Tuning a minibinder against a Burkholderiales protein

The target is a Burkholderiales protein containing a regulator of ribonuclease activity B domain. The site spans a helix, a sheet and nearby loops, with aromatic side chains set among many acidic ones.

Target sequence: MITRQDMVELFADMKQNAPWDSDKPLLWGYFFSDQDKAKLERAAPLLQARGYQVVGVFDSKPDSETPALWWLHVEKVEEHTVETLDVRNQEFYKFAEEQQIETYDGMDVGPAPK

Starting binder, 78 residues: MDNILLIRRRLSERLGRGIGLREDEEEERLTILYRDPDGVVYAASINLAEEDKDPDDEEDVEEIVDLLEAKIEERKRR

In silico complex, binder last:
Amino acid sequence: MITRQDMVELFADMKQNAPWDSDKPLLWGYFFSDQDKAKLERAAPLLQARGYQVVGVFDSKPDSETPALWWLHVEKVEEHTVETLDVRNQEFYKFAEEQQIETYDGMDVGPAPK
Amino acid sequence: MDNILLIRRRLSERLGRGIGLREDEEEERLTILYRDPDGVVYAASINLAEEDKDPDDEEDVEEIVDLLEAKIEERKRR
């Protein structure tokens, strides 16, 4: 489970190592995964209604080495602090529980598109 | 920082954003989803026990990043 302290350390890492400014709007991505595609397809419009862009629902393309898994990827251009990102992670853990989605897998971040 | 988050950060530096990373602690497995700039989706996984890697070991973190990147590059070639 992603903690507030993990977010403190993430922001420190970004300030030292990223070429972009963590204090500005950035493109944040959020990921959920489940073995059942339908759960993710039902969740996608709910997140869209909350203001996220749905990037898609993707198949892991399972083989002998890769397990069967589906992913929901949503994203939003926004500012975060340690506090707001920690709140967002807790909201998404609750959202996954409410939708019976197996996991909220955290977030990534990159520069906002221009 | 949780070393899974660090692994994701390092992968993003190498591949770009659009990386999903899921840890299965019971199976000791990491599964990655990568969507490249053209919208093509790749997935790969590693078993940490088979690779004899510990994500809590800083030296292993860099090797785990190398392994996952190599798996993605291999999938691009098919």

All structures and binding effects here are computed, not measured. Each candidate is built from and compared with the parent, the best design so far.

Problem: Does D2Y/E13Y give the target a stronger predicted partner than the parent?

Solution: No, a weaker one. On the binder's first helix, E13 sits near the like-charged target D13. Y13 hydrogen-bonds to it instead and rests against target N17, A18 and P19, while Y2 adds contact with target E9. However, binder M1 loses its hold on target E9 and L10, which may outweigh these gains.

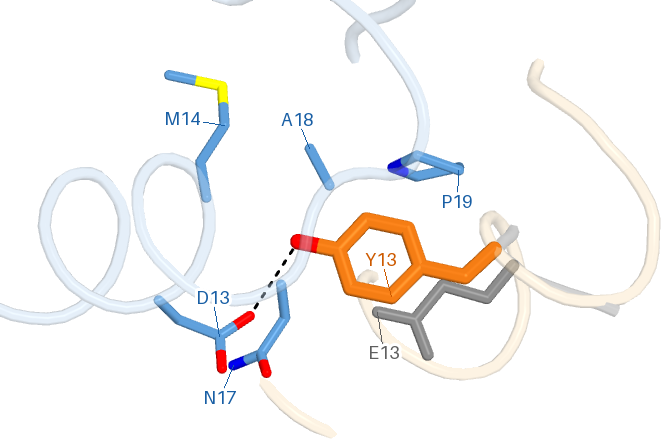
E13Y near target D13, N17 and P19, with the old side chain gray, the new one orange and target residues blue. Dashes in these pictures mark polar contacts in a single prediction; the discussion ignores those that don't recur across predictions.

Problem: After R8F, does predicted binding go down?

Solution: Yes, sharply. R8, also on the first helix, hydrogen-bonds to the backbone of target D105 and touches M107. F8 lies against target M107 and D108 without that bond, and binder M1 and D2 lose contacts. The rigid ring may unsettle this end of the binder.

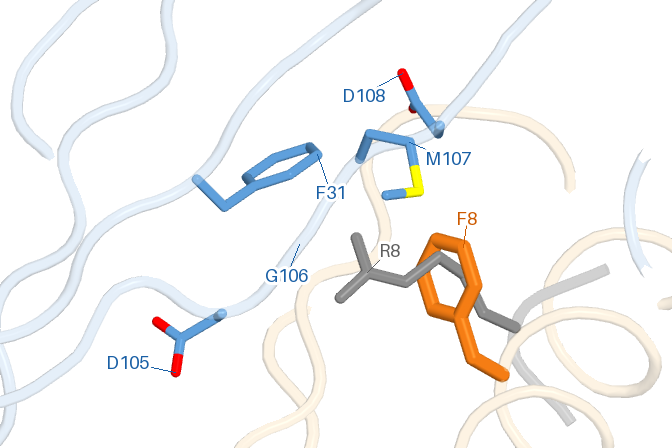
R8F beside target D105, M107 and D108.

Problem: Assume R22A/R75E is introduced. Is binding predicted to drop?

Solution: Yes, it drops. From the binder's first strand, R22 reaches target S33, L69 and W71 and forms a salt bridge with E102. Alanine keeps only W71. On the second helix, R75E gives up salt bridges to target D63 and E65. Both mutations remove positive charge facing acidic residues, so either could be responsible.

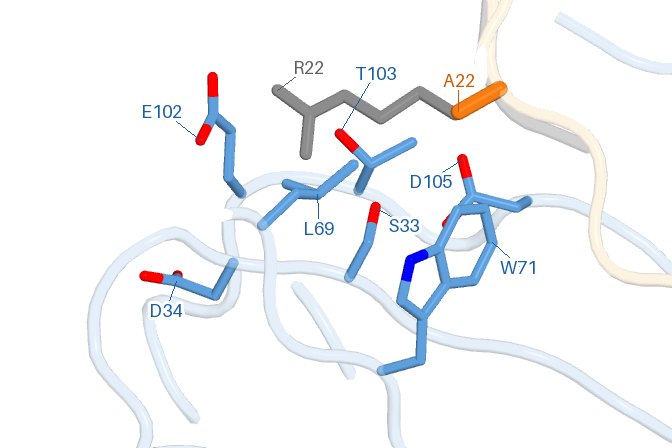
R22A with target S33, L69, W71 and E102.

Problem: Is R22F/T31F predicted to be affinity-enhancing, affinity-reducing or neutral?

Solution: Strongly affinity-reducing. No reliable bound arrangement emerges. Phenylalanine cannot replace R22's polar bonds, and a second ring at strand position 31, where threonine only grazes target P67, L69 and W71, may add crowding.

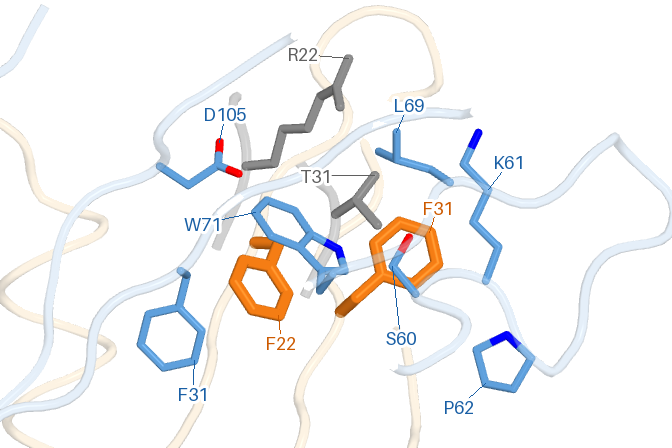
R22F/T31F near target F31, L69 and W71.

Problem: Is L21Q expected to make a stronger partner?

Solution: No, a weaker one. Both side chains at this first-strand position only brush target W71 and D105, although binder M1 loses contacts farther away. Leucine may support the binder's own fold, but the local contacts do not explain the result.

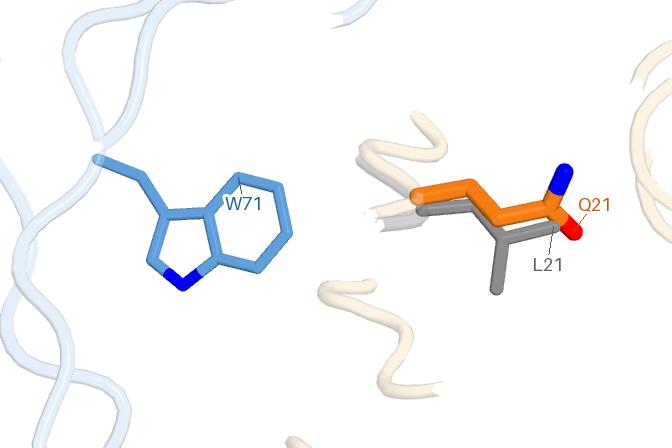
L21Q beside target W71.

Problem: Does modelled binding fall with R22L?

Solution: Yes, steeply, and the complex can no longer be placed with confidence. This mutation isolates position 22. Leucine is greasy enough for target L69 and W71, so the likely loss is arginine's reach and its bonds to target S33 and E102.

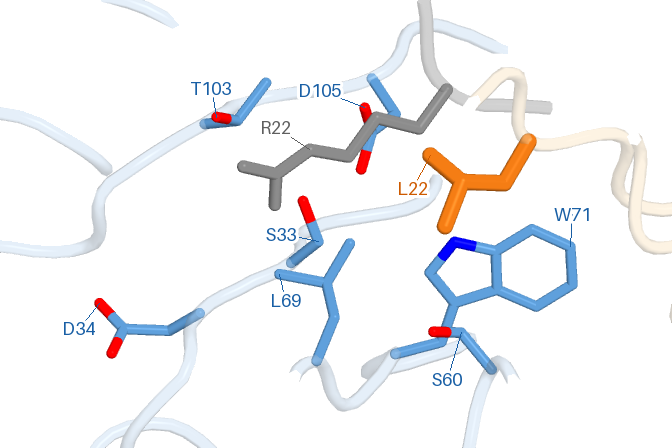
R22L among target S33, L69 and W71.

Problem: Suppose we make I19F/A43L. Is binding predicted to drop?

Solution: Yes, by a lot. Binder I19 makes a backbone hydrogen bond to target D108, which disappears with F19. On the third strand, L43 touches target S60 just as alanine does. The added bulk may push the partners out of register, though the two mutations cannot be separated.

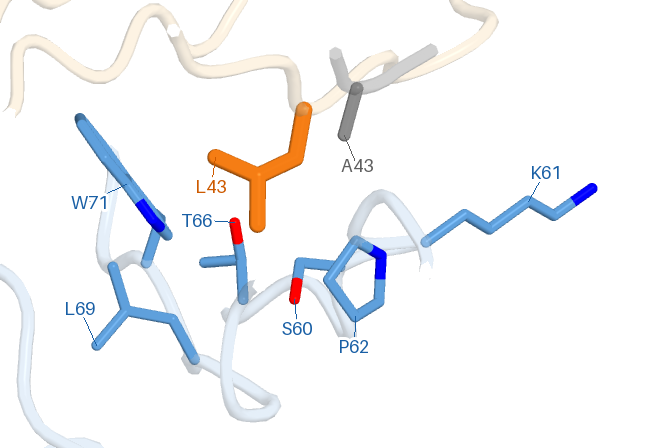
A43L near target S60, P62 and T66.

Problem: How does R8L classify in its predicted effect on affinity?

Solution: Affinity-enhancing, and it becomes the parent. L8 gives up the hydrogen bond to target D105 and only skims M107 and D108, so the contacts do not explain the gain. Leucine favors helices and may fit where phenylalanine's ring does not.

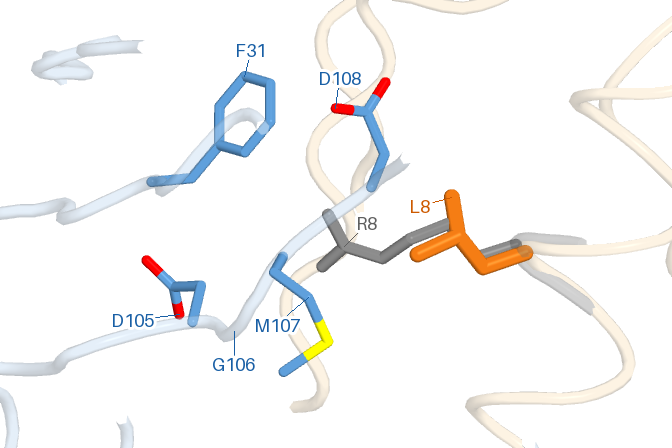
R8L beside target D105, M107 and D108.

Problem: Does L21A yield a stronger predicted partner than the new parent?

Solution: No, a weaker one. Alanine, like leucine, hardly meets target W71 and D105. A few contacts appear elsewhere, while binder R75 loses its salt bridge to target E65. As with glutamine, the cost may lie within the binder.

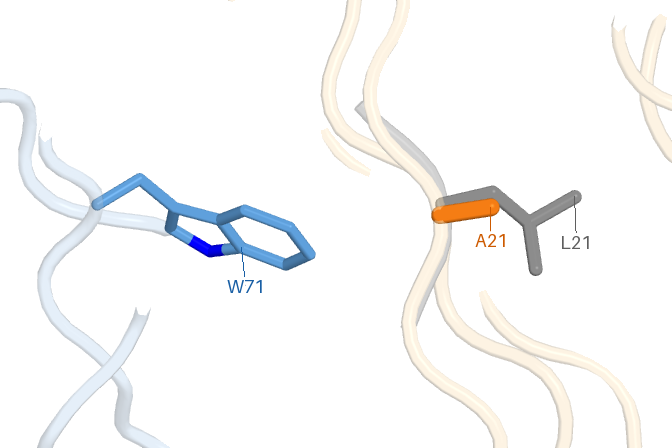
L21A beside target W71.

Problem: After R10K/R22E, does computed binding go down?

Solution: Yes, drastically, with no dependable placement on the target. Lysine at helix position 10 keeps the charge that pairs with target D13, whereas E22 brings a negative charge toward target E102. That reversal is the likelier culprit, though it is not tested alone.

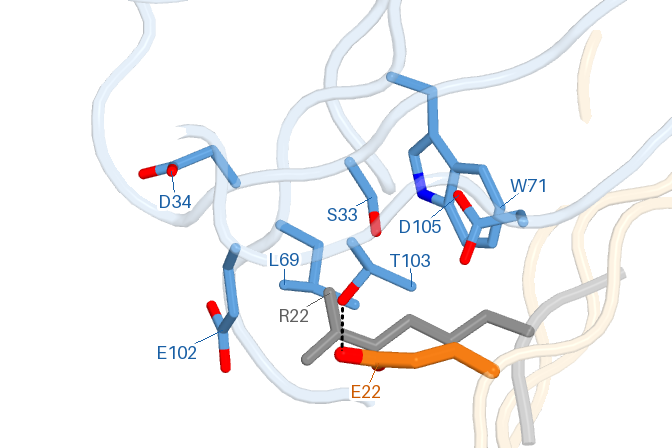
R22E with target S33, E102 and D105.

Problem: Assume I19V/R35I is introduced. Is binding predicted to drop?

Solution: No, it rises, and both mutations carry forward. V19 preserves the backbone bond to target D108. On the second strand, I35 keeps arginine's contact with target F58 and trades V55 for H73. Both new side chains suit strands, and isoleucine plausibly suits these rings, but neither mutation can claim the gain alone.

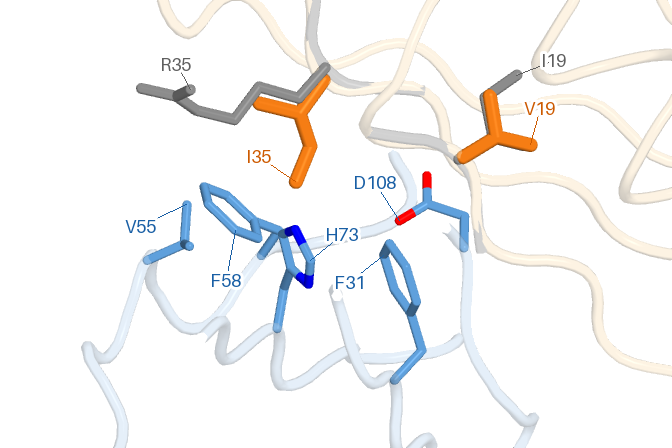
R35I/I19V with target V55, F58, H73 and D108.

Problem: Is S45A predicted to enhance affinity, reduce it or be neutral?

Solution: About neutral, so the parent stays. Third-strand S45 rests on target T66, while alanine only grazes that loop. Binder R29 loses a hydrogen bond to target E65, and binder T31 gains contact with target W71. The serine hydroxyl seems dispensable.

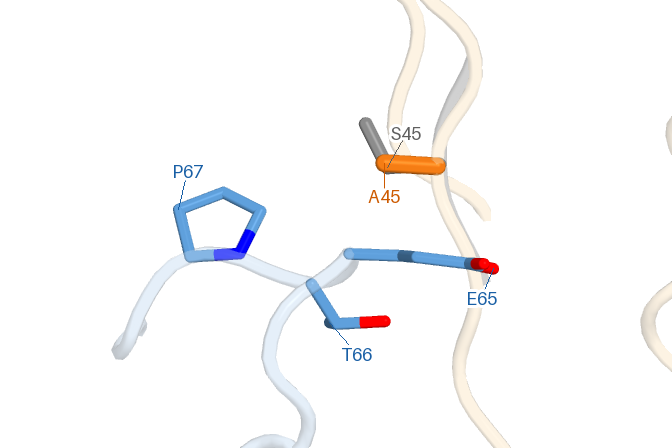
S45A beside target E65, T66 and P67.

Problem: Would L33H give the target a stronger modelled partner?

Solution: No, a much weaker one. Second-strand L33 nestles against target F31, F58 and W71. Histidine loses F58, and binder K71 loses its salt bridge to target E65. A polar ring is probably a poor match for this hydrophobic patch.

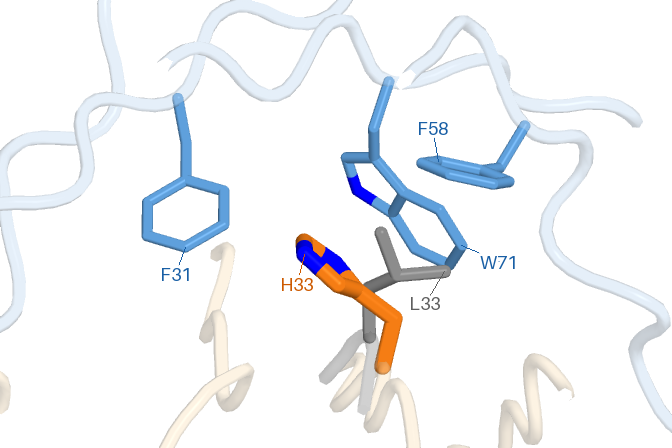
L33H against target F31, F58 and W71.

Problem: Does predicted binding go down with L33A?

Solution: Yes, though less severely than with histidine. Of the target's three aromatic residues, alanine reaches only W71. Together, these candidates suggest that the patch needs a side chain both nonpolar and large enough to fill it.

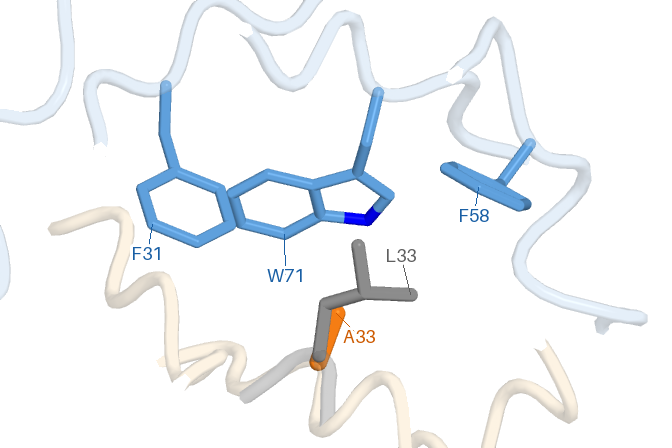
L33A against target F31, F58 and W71.

Problem: Suppose we introduce D2Y/L5K. Is binding predicted to drop?

Solution: Yes, substantially. Near the binder's N-terminus, D2 only skims target D6 and E9, and Y2 finds no lasting contact. On the first helix, K5 keeps leucine's contact with target D6, adds a salt bridge to it and touches target I2. These contacts look favorable and leave the loss unexplained.

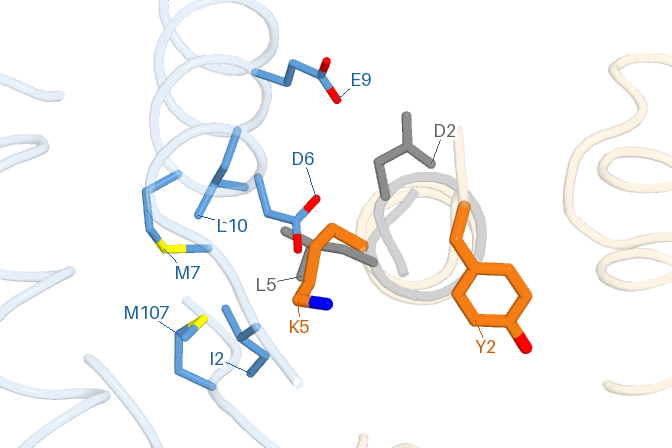
L5K/D2Y near target I2, D6 and E9.

Problem: Is R17Y expected to be affinity-enhancing, affinity-reducing or neutral?

Solution: Affinity-enhancing, and it is kept. Loop residue R17 forms salt bridges with target E75 and D108 and touches L27, V109 and G110. Tyrosine gives up the salt bridges but extends the packing to target G29, H73 and D108, and hydrogen-bonds to H73 and E75. Binder R9 and S12 now engage target D108 too. The ring likely fills this spot better while still satisfying its polar rim.

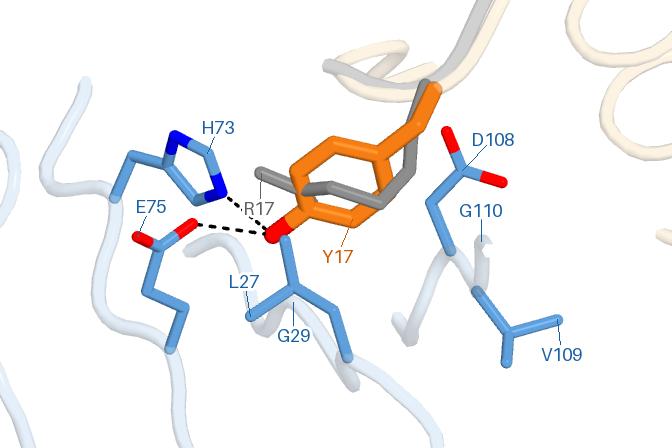
R17Y among target L27, H73, E75 and D108.

The best design carries R8L/R17Y/I19V/R35I. Its predicted binding is far better than the starting binder's, and its interface is modelled with confidence.

Final sequence: MDNILLILRRLSERLGYGVGLREDEEEERLTILYIDPDGVVYAASINLAEEDKDPDDEEDVEEIVDLLEAKIEERKRR

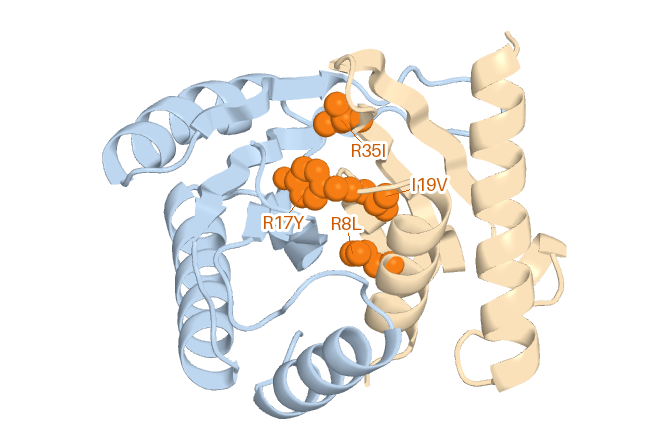
The final complex, with the target pale blue, the binder pale orange and the mutated side chains as orange spheres.

The predictions favor a binder with hydrophobic contacts on the target's sheet and positive charges at its acidic edges. Binder position 22 wants arginine, reaching past target L69 and W71 to S33 and E102. Position 33 wants leucine against the aromatic patch, and position 17 does best with tyrosine near target H73 and E75. Valine at 19, which keeps the backbone bond to target D108, is favored together with isoleucine at 35. Leucine is preferred at 8 and 21 despite little direct contact. Binder R10, K71 and R75 supply salt bridges, though their individual worth is untested.

The predictions argue against replacing R22, making L21 or L33 smaller or more polar, and putting phenylalanine at 8. Added bulk at 19, 31 and 43 and tyrosine at 2 also merit caution, although these appear only in paired mutations.